# Reading a minibinder interface, mutant by mutant

The target is a DUF982 domain-containing protein from Mesorhizobium.

Target sequence: MSTFLPLTIKFVDGDSMVVSSIADARKALDGKWANKQAAPYTAAVRLVDDALNGICRPAIAFDAFAKAAVEQGLLKPAKPSSALAMLDELCAPDGQVQRDRSGR

Starting binder sequence: SRRARIKRKILRLRRKFRRENPEKLREYQRLKRENGPAIKYNYGPFSKSMAKELRAFKRAVKKVLAQ

Predicted structure:
Amino acid sequence: MSTFLPLTIKFVDGDSMVVSSIADARKALDGKWANKQAAPYTAAVRLVDDALNGICRPAIAFDAFAKAAVEQGLLKPAKPSSALAMLDELCAPDGQVQRDRSGR
Amino acid sequence: SRRARIKRKILRLRRKFRRENPEKLREYQRLKRENGPAIKYNYGPFSKSMAKELRAFKRAVKKVLAQ
Repeated sequence: MSTFLPLTIKFVDGDSMVVSSIADARKALDGKWANKQAAPYTAAVRLVDDALNGICRPAIAFDAFAKAAVEQGLLKPAKPSSALAMLDELCAPDGQVQRDRSGR
Repeated sequence: SRRARIKRKILRLRRKFRRENPEKLREYQRLKRENGPAIKYNYGPFSKSMAKELRAFKRAVKKVLAQ
């Protein structure tokens, strides 16, 4: 039972839902999407179903859901964040400051 | 060399930041592990909680690079 930082999903009919789990994502996939035959949507359905069955890591499925939602305009695209880039750098091992090991 | 001195100063700044903010960095690592790439869609509240510390770090690195 994984809980994620919440996503606000606005369906094409104007209804909205807060998605913070794989179960929420599965329910949201049954909502009003513009194109349920788009490749990002069908990939999200597959990965979310796999995650519910313990086959796929939940974070991978959640990312696929978010990408599908952004692609159809149901979720606002992520804003560029220098804070995230700095935090990633600060958490990296000291040996990678001058080397391109983490940035391949 | 000057490049090596700058690198050592930046590494010291990184260690100082990690020493001074261990709980916040552990929380970030946990959130990133749990959320994966999706962390980017709803990260604002956490980044605000560290804004002063990150700005100070950025300023310190800029000062070192200007030497």

Every structure and binding outcome here is a computed prediction, not a measurement.

## Tyr41 and the second and third helices

The first mutant carries Tyr41Glu, in the binder's third helix. The tyrosine lies against the target's Leu7, Ala66, Val70, Leu75, Pro77 and Ala78. The result is a large predicted loss against the starting design, which remains the running best. No reliable bound structure emerges, plausibly because a charged carboxylate is a poor substitute for an aromatic ring on such a greasy patch.

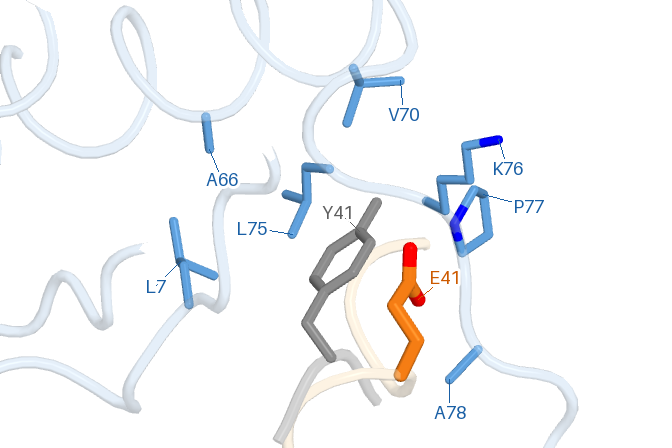
Tyr41Glu beside target Leu7, Val70 and Leu75, with the old side chain in gray, the new one in orange and target residues in blue. These views use one predicted model apiece and draw its polar contacts as dashes; some don't hold up in repeat predictions, and the text doesn't count them.

Next, Tyr41Ser changes the same ring, together with Asn42Arg, whose asparagine touches target Pro6 and hydrogen-bonds to its backbone. The pair is predicted to be strongly deleterious, and its placement is uncertain. Serine may cover too little surface and arginine may be too long for that backbone bond, but their effects cannot be separated.

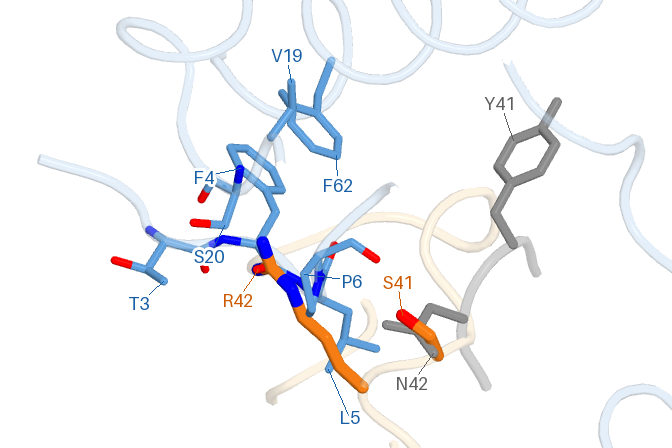
Tyr41Ser and Asn42Arg, laid onto the earlier design's pose near target Phe4, Leu5 and Pro6.

Gln29Tyr replaces a second-helix glutamine that rests on target Cys91. By the model, this mutant is far less likely to bind. It has no dependable pose, and the glutamine's modest contact does not explain so large an effect.

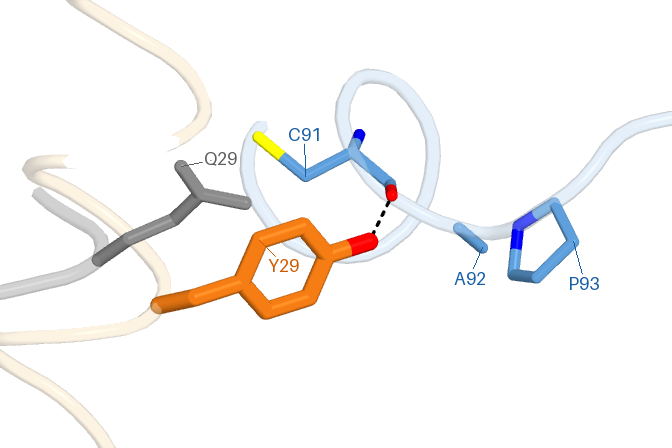
Gln29Tyr beside target Cys91, Ala92 and Pro93.

Leu31Phe and Leu54Val arrive together. Binder Leu31 touches target Leu5, while Leu54, on the third helix, meets the target's Ala83, Met86 and Leu87. The combination is predicted to be very harmful, leaving the binding geometry unresolved. Both replacements are still hydrophobic, which suggests that shape matters at one or both sites.

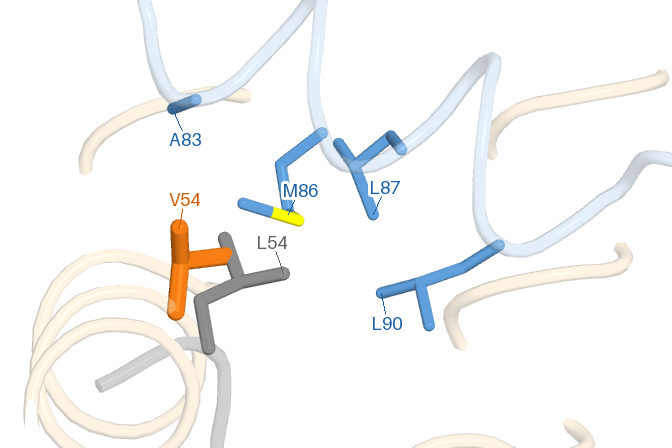
Leu54Val with target Ala83, Met86, Leu87 and Leu90.

Ser47Leu enlarges a third-helix serine that only grazes target Ala83. This is a predicted loss. The model cannot place the mutant with confidence, so crowding by the larger leucine is only a guess.

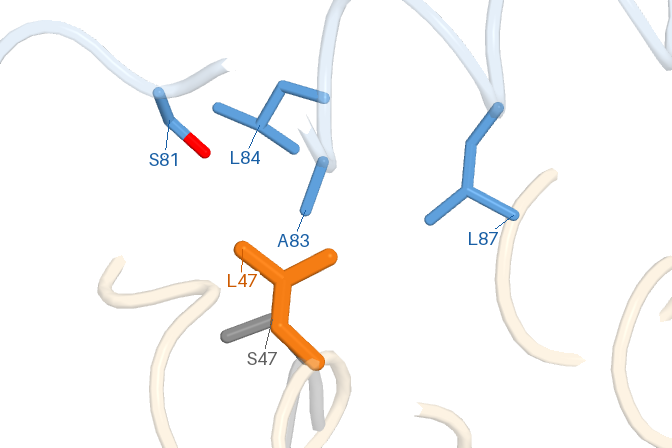
Ser47Leu, superimposed on the earlier design's pose near target Ala83 and Leu84.

## Tyr28 and the target's last helix

The next mutant combines Tyr28Lys with Pro37Arg. Binder Tyr28 lies along the target's Leu84, Leu87, Asp88 and Cys91 and hydrogen-bonds to Asp88, while binder Pro37 touches target Asp63. A large predicted loss follows, with no convincing complex. Putting positive charges near aspartates sounds attractive, but it may not repay the loss of a broad ring or a rigid proline.

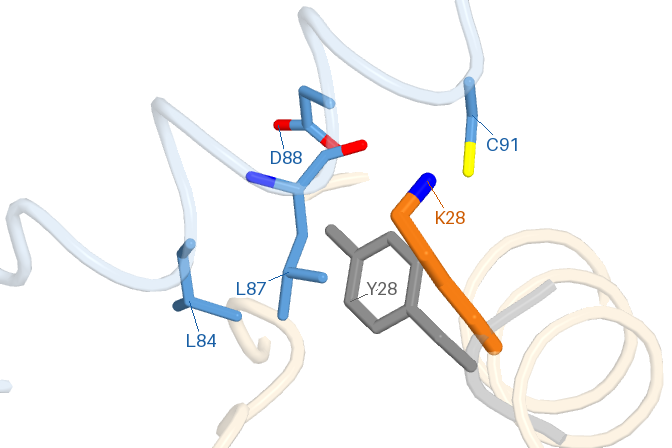
Tyr28Lys, laid onto the earlier design's pose beside target Leu87, Asp88 and Cys91.

Tyr28Met changes that tyrosine again, now with Phe17Ala, which trims a first-helix ring resting on target Leu90. The model finds this pair much less likely to bind and settles on no clear pose. Methionine lacks the tyrosine's hydroxyl and alanine offers little surface, so either could be responsible. The starting design is still the running best.

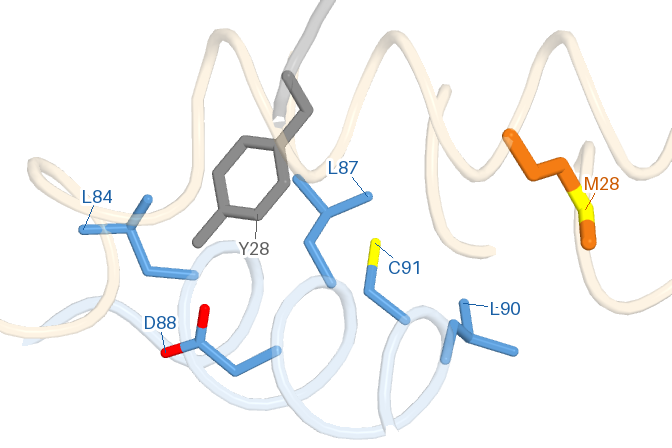
Tyr28Met, superimposed on the earlier design's pose near target Leu87, Asp88 and Cys91.

## Around target Asp63 and Asp94

Lys40Arg exchanges one positive side chain for another on the third helix, where the lysine touches target Ala78. The mutation is predicted to be beneficial and joins the running best. Arg40 keeps that contact and forms a salt bridge with target Asp63, despite lying near the target's positive Lys67. Nearby, binder Asn42 now touches target Leu5, and binder Tyr43 hydrogen-bonds to target Ser81. Arginine's broad, charged tip probably reaches the aspartate more easily than lysine's amine does.

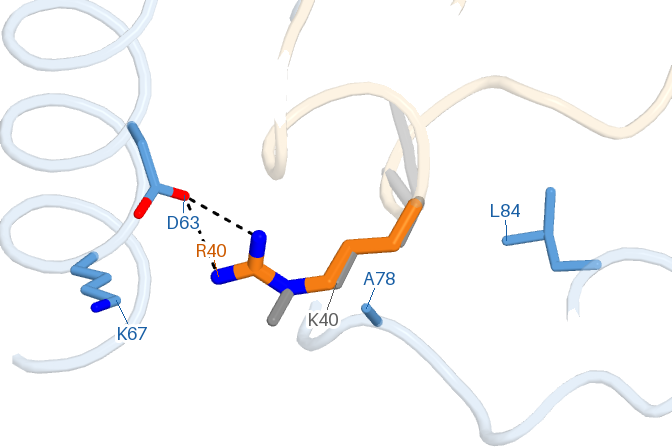
Lys40Arg among target Asp63, Lys67 and Ala78.

On this new background, Arg18Val removes a first-helix arginine that forms a salt bridge with target Asp94 and a hydrogen bond to the backbone of target Leu90. The change is predicted to be harmful. Valine hardly reaches Leu90, binder Arg14 loses its own bridge to Asp94, and binder Leu11 and Arg14 both let go of target Val97. Arg18 may therefore help hold its neighbors against this target loop.

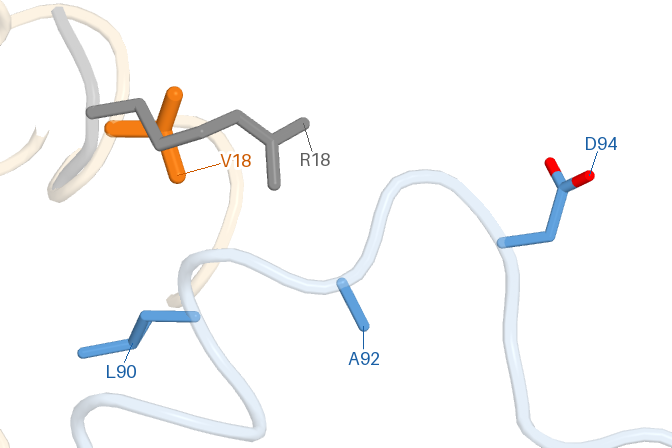
Arg18Val beside target Leu90, Ala92 and Asp94.

Ala38Val adds bulk to a third-helix alanine that sits on target Phe62. The predicted loss is large. Valine touches more of the target, adding Leu7 and Asp63, but the contacts that binder Asn42 and Tyr43 gained alongside Arg40 disappear. A branched side chain may wedge the surfaces apart here, and valine also suits a helix less well than alanine.

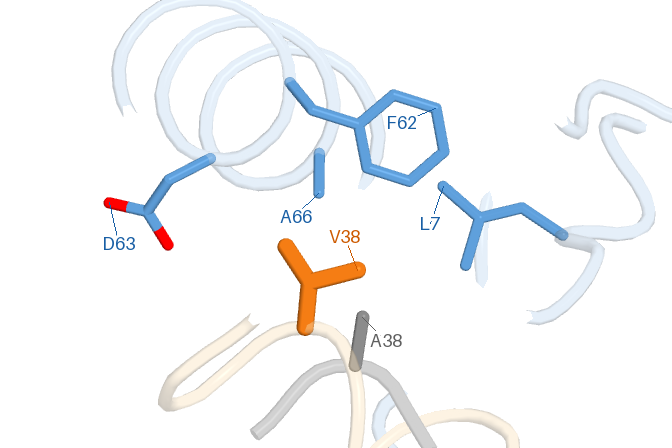
Ala38Val with target Leu7, Phe62 and Asp63.

Asn35Phe alters a second-helix asparagine that touches target Phe4 and Leu5 and hydrogen-bonds to the Leu5 backbone. By the model, the mutant is less likely to bind. The ring keeps both neighbors and reaches target Phe62, but it cannot make the hydrogen bond, which seems to be worth more than the added packing.

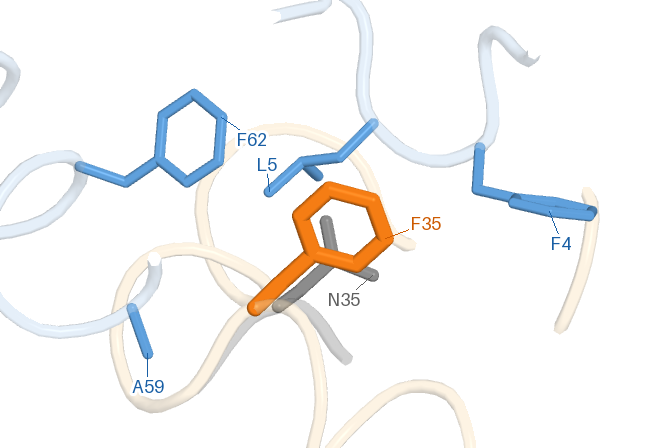
Asn35Phe beside target Phe4, Leu5 and Phe62.

Arg40Gln puts a neutral amide in place of the arginine that pairs with target Asp63 and touches target Ala78. It is predicted to be deleterious. Only the Ala78 contact survives, suggesting that the salt bridge outweighs any repulsion from target Lys67.

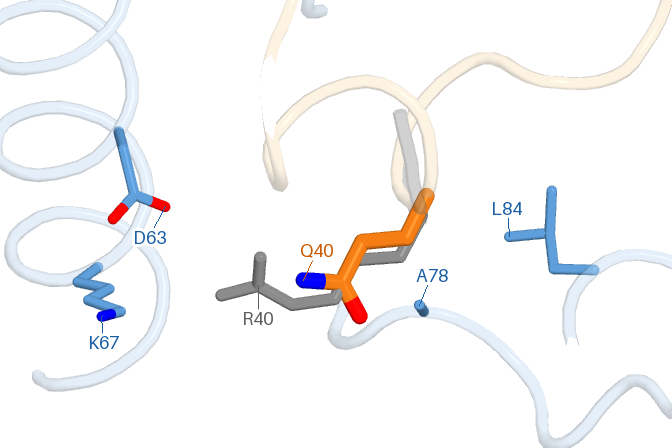
Arg40Gln among target Asp63, Lys67 and Ala78.

## The first helix and binder positions 40 to 43

Leu11Ser and Phe17Glu make the first helix more polar. The leucine lies against target Asp94 and Val97, and the phenylalanine against target Leu90. Together they bring a large predicted loss, and no trustworthy pose remains. Stripping hydrophobic surface from this face is a likely cause, though neither mutation is tested alone.

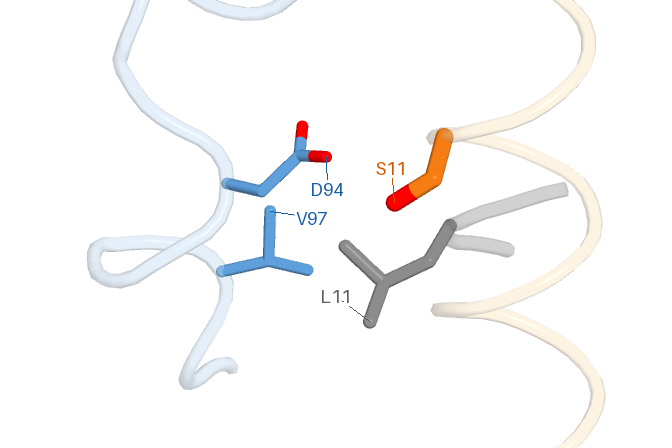
Leu11Ser, laid onto the earlier design's pose near target Asp94 and Val97.

Tyr41Leu and Tyr43Leu replace neighboring rings. Binder Tyr41 covers the patch around target Val70, while binder Tyr43 touches target Ser81 and Leu84 and hydrogen-bonds to the serine. This mutant is far less likely to bind, by the model, and its position on the target is unclear. Given the other Tyr41 mutants, leucine may be too small for that patch, although Tyr43Leu could contribute.

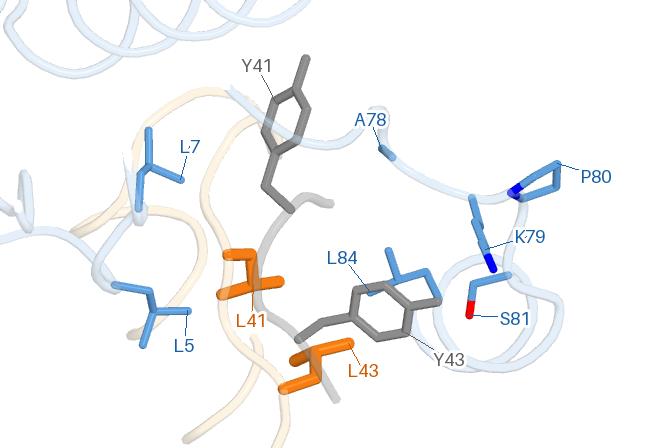
Tyr41Leu and Tyr43Leu, superimposed on the earlier design's pose near target Leu7, Ala78, Ser81 and Leu84.

Lys7Ser is paired with Tyr43Met. The first-helix lysine only brushes target Val97, and the tyrosine meets target Ser81 and Leu84 as before. The outcome is a predicted gain, so both mutations join Arg40 in the running best. Ser7 makes no lasting target contact, and Met43 keeps Leu84 while giving up Ser81. A flexible methionine might fit more comfortably, but the contacts do not explain the gain or show which mutation supplies it.

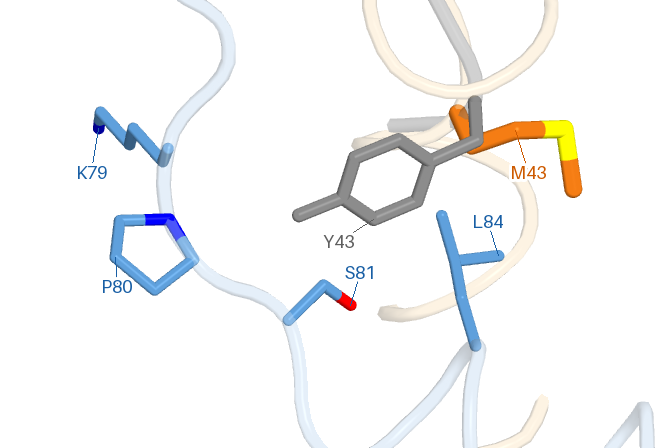
Tyr43Met beside target Ser81 and Leu84.

Arg40Gly then removes the side chain that bridges to target Asp63 and rests on target Ala78. This is predicted to be very harmful. Glycine makes only glancing contact with target Ala78 and Leu84. Like glutamine it loses the salt bridge, but it also gives up packing and may loosen the helix, which would fit the larger penalty.

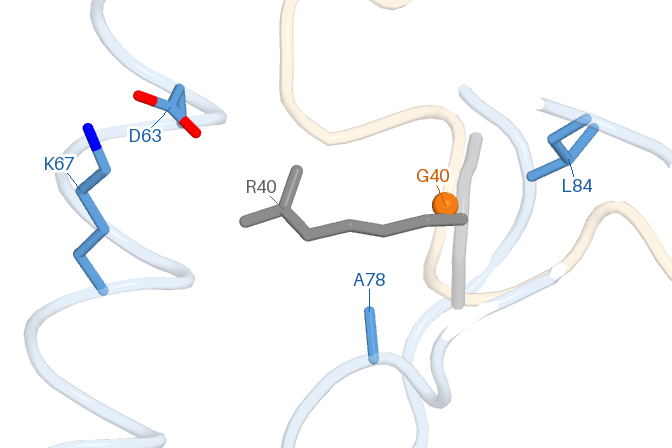
Arg40Gly with target Asp63, Ala78 and Leu84.

## The interface rim and Tyr28

Glu34Ile and Met50Trp change residues at the rim, where the glutamate skims target Phe4 and the methionine skims target Leu87. The pair is predicted to be deleterious. Trp50 now lies against Leu87, while Ile34 only brushes the target's Thr3, Phe4 and Ala59. These contacts offer no clear reason for the loss.

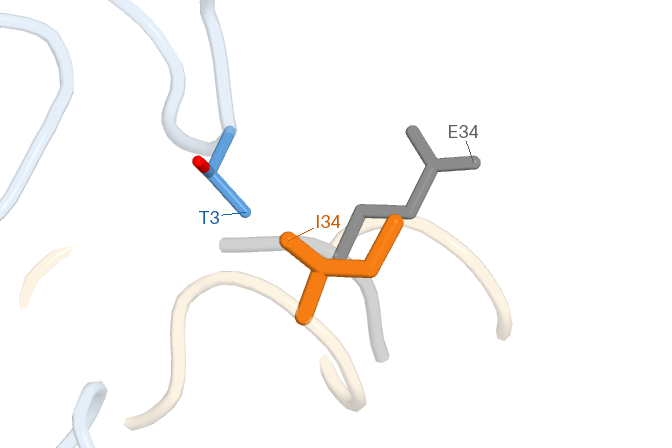
Glu34Ile near target Thr3.

Ile39Met changes a third-helix residue that has no consistent contact with the target. It is predicted to be helpful and is carried into the running best. Methionine just reaches target Leu5, while binder Tyr28 loses its contact with target Leu84. That hardly accounts for a gain, though an unbranched side chain may sit better in the helix.

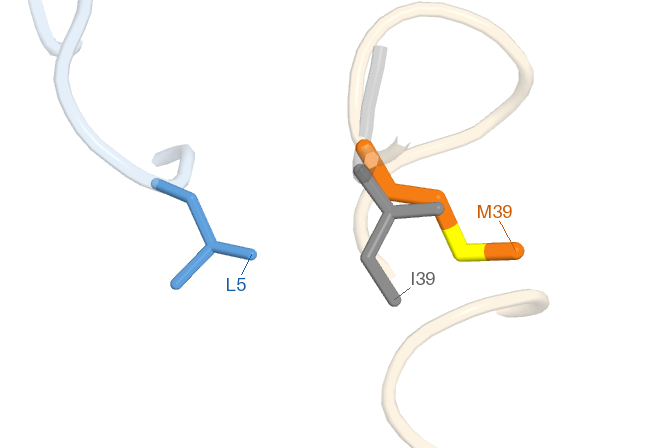
Ile39Met near target Leu5.

Tyr28Val shortens the side chain that now touches target Leu87 and Cys91 and hydrogen-bonds to target Asp88. The model rates this mutant much less likely to bind. Valine keeps the packing partners but loses the hydrogen bond. Meanwhile, binder Arg18 gains a hydrogen bond to the backbone of target Ala92, and binder Lys32 settles against Asp88, apparently without compensating. The tyrosine's reach and hydroxyl probably matter, consistent with the earlier pairs containing Tyr28Lys and Tyr28Met.

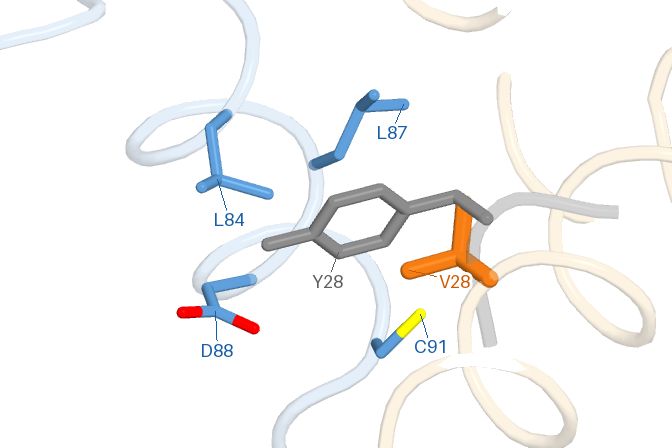
Tyr28Val beside target Leu87, Asp88 and Cys91.

## The whole interface

The best design of the series carries Lys7Ser, Ile39Met, Lys40Arg and Tyr43Met. By the model, it is far more likely to bind than the starting design, and its interface is predicted with confidence.

Final binder sequence: SRRARISRKILRLRRKFRRENPEKLREYQRLKRENGPAMRYNMGPFSKSMAKELRAFKRAVKKVLAQ

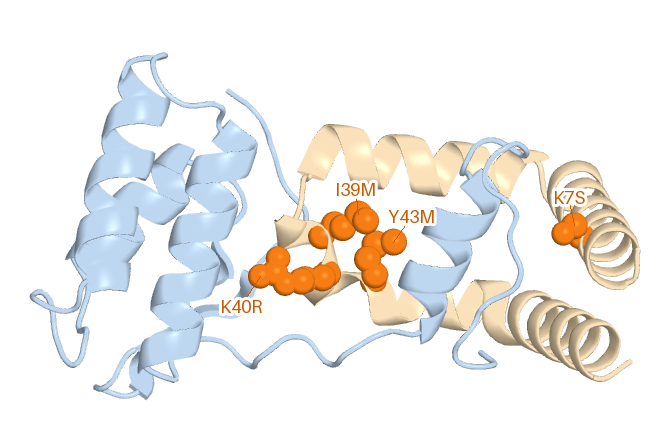
The final complex, with the target in pale blue, the binder in pale orange and side chains that differ from the start as orange spheres.

The predictions favor a binder anchored by tyrosines. Tyr41 covers the hydrophobic patch around target Leu7, Val70 and Leu75, while Tyr28 lies on the target's last helix and hydrogen-bonds to its Asp88. Binder Phe17, Phe46, Leu54 and Phe57 add a nonpolar surface for that helix, although none is tested alone.

Around these anchors, the model prefers well-placed polar groups: arginine at binder position 40 for target Asp63, arginine at 18 for target Asp94, and asparagine at 35 for the backbone of target Leu5. It favors a small alanine at binder position 38 and serine over leucine at 47. Methionine is preferred at 39, and also at 43 when accompanied by Ser7.

The predictions argue against replacing the anchoring tyrosines, removing those salt bridges, making the first helix's hydrophobic contacts polar, or adding bulk at binder positions 29, 38 and 47. On this target, touching more surface is no assurance of a predicted gain, especially when a hydrogen bond is lost in exchange.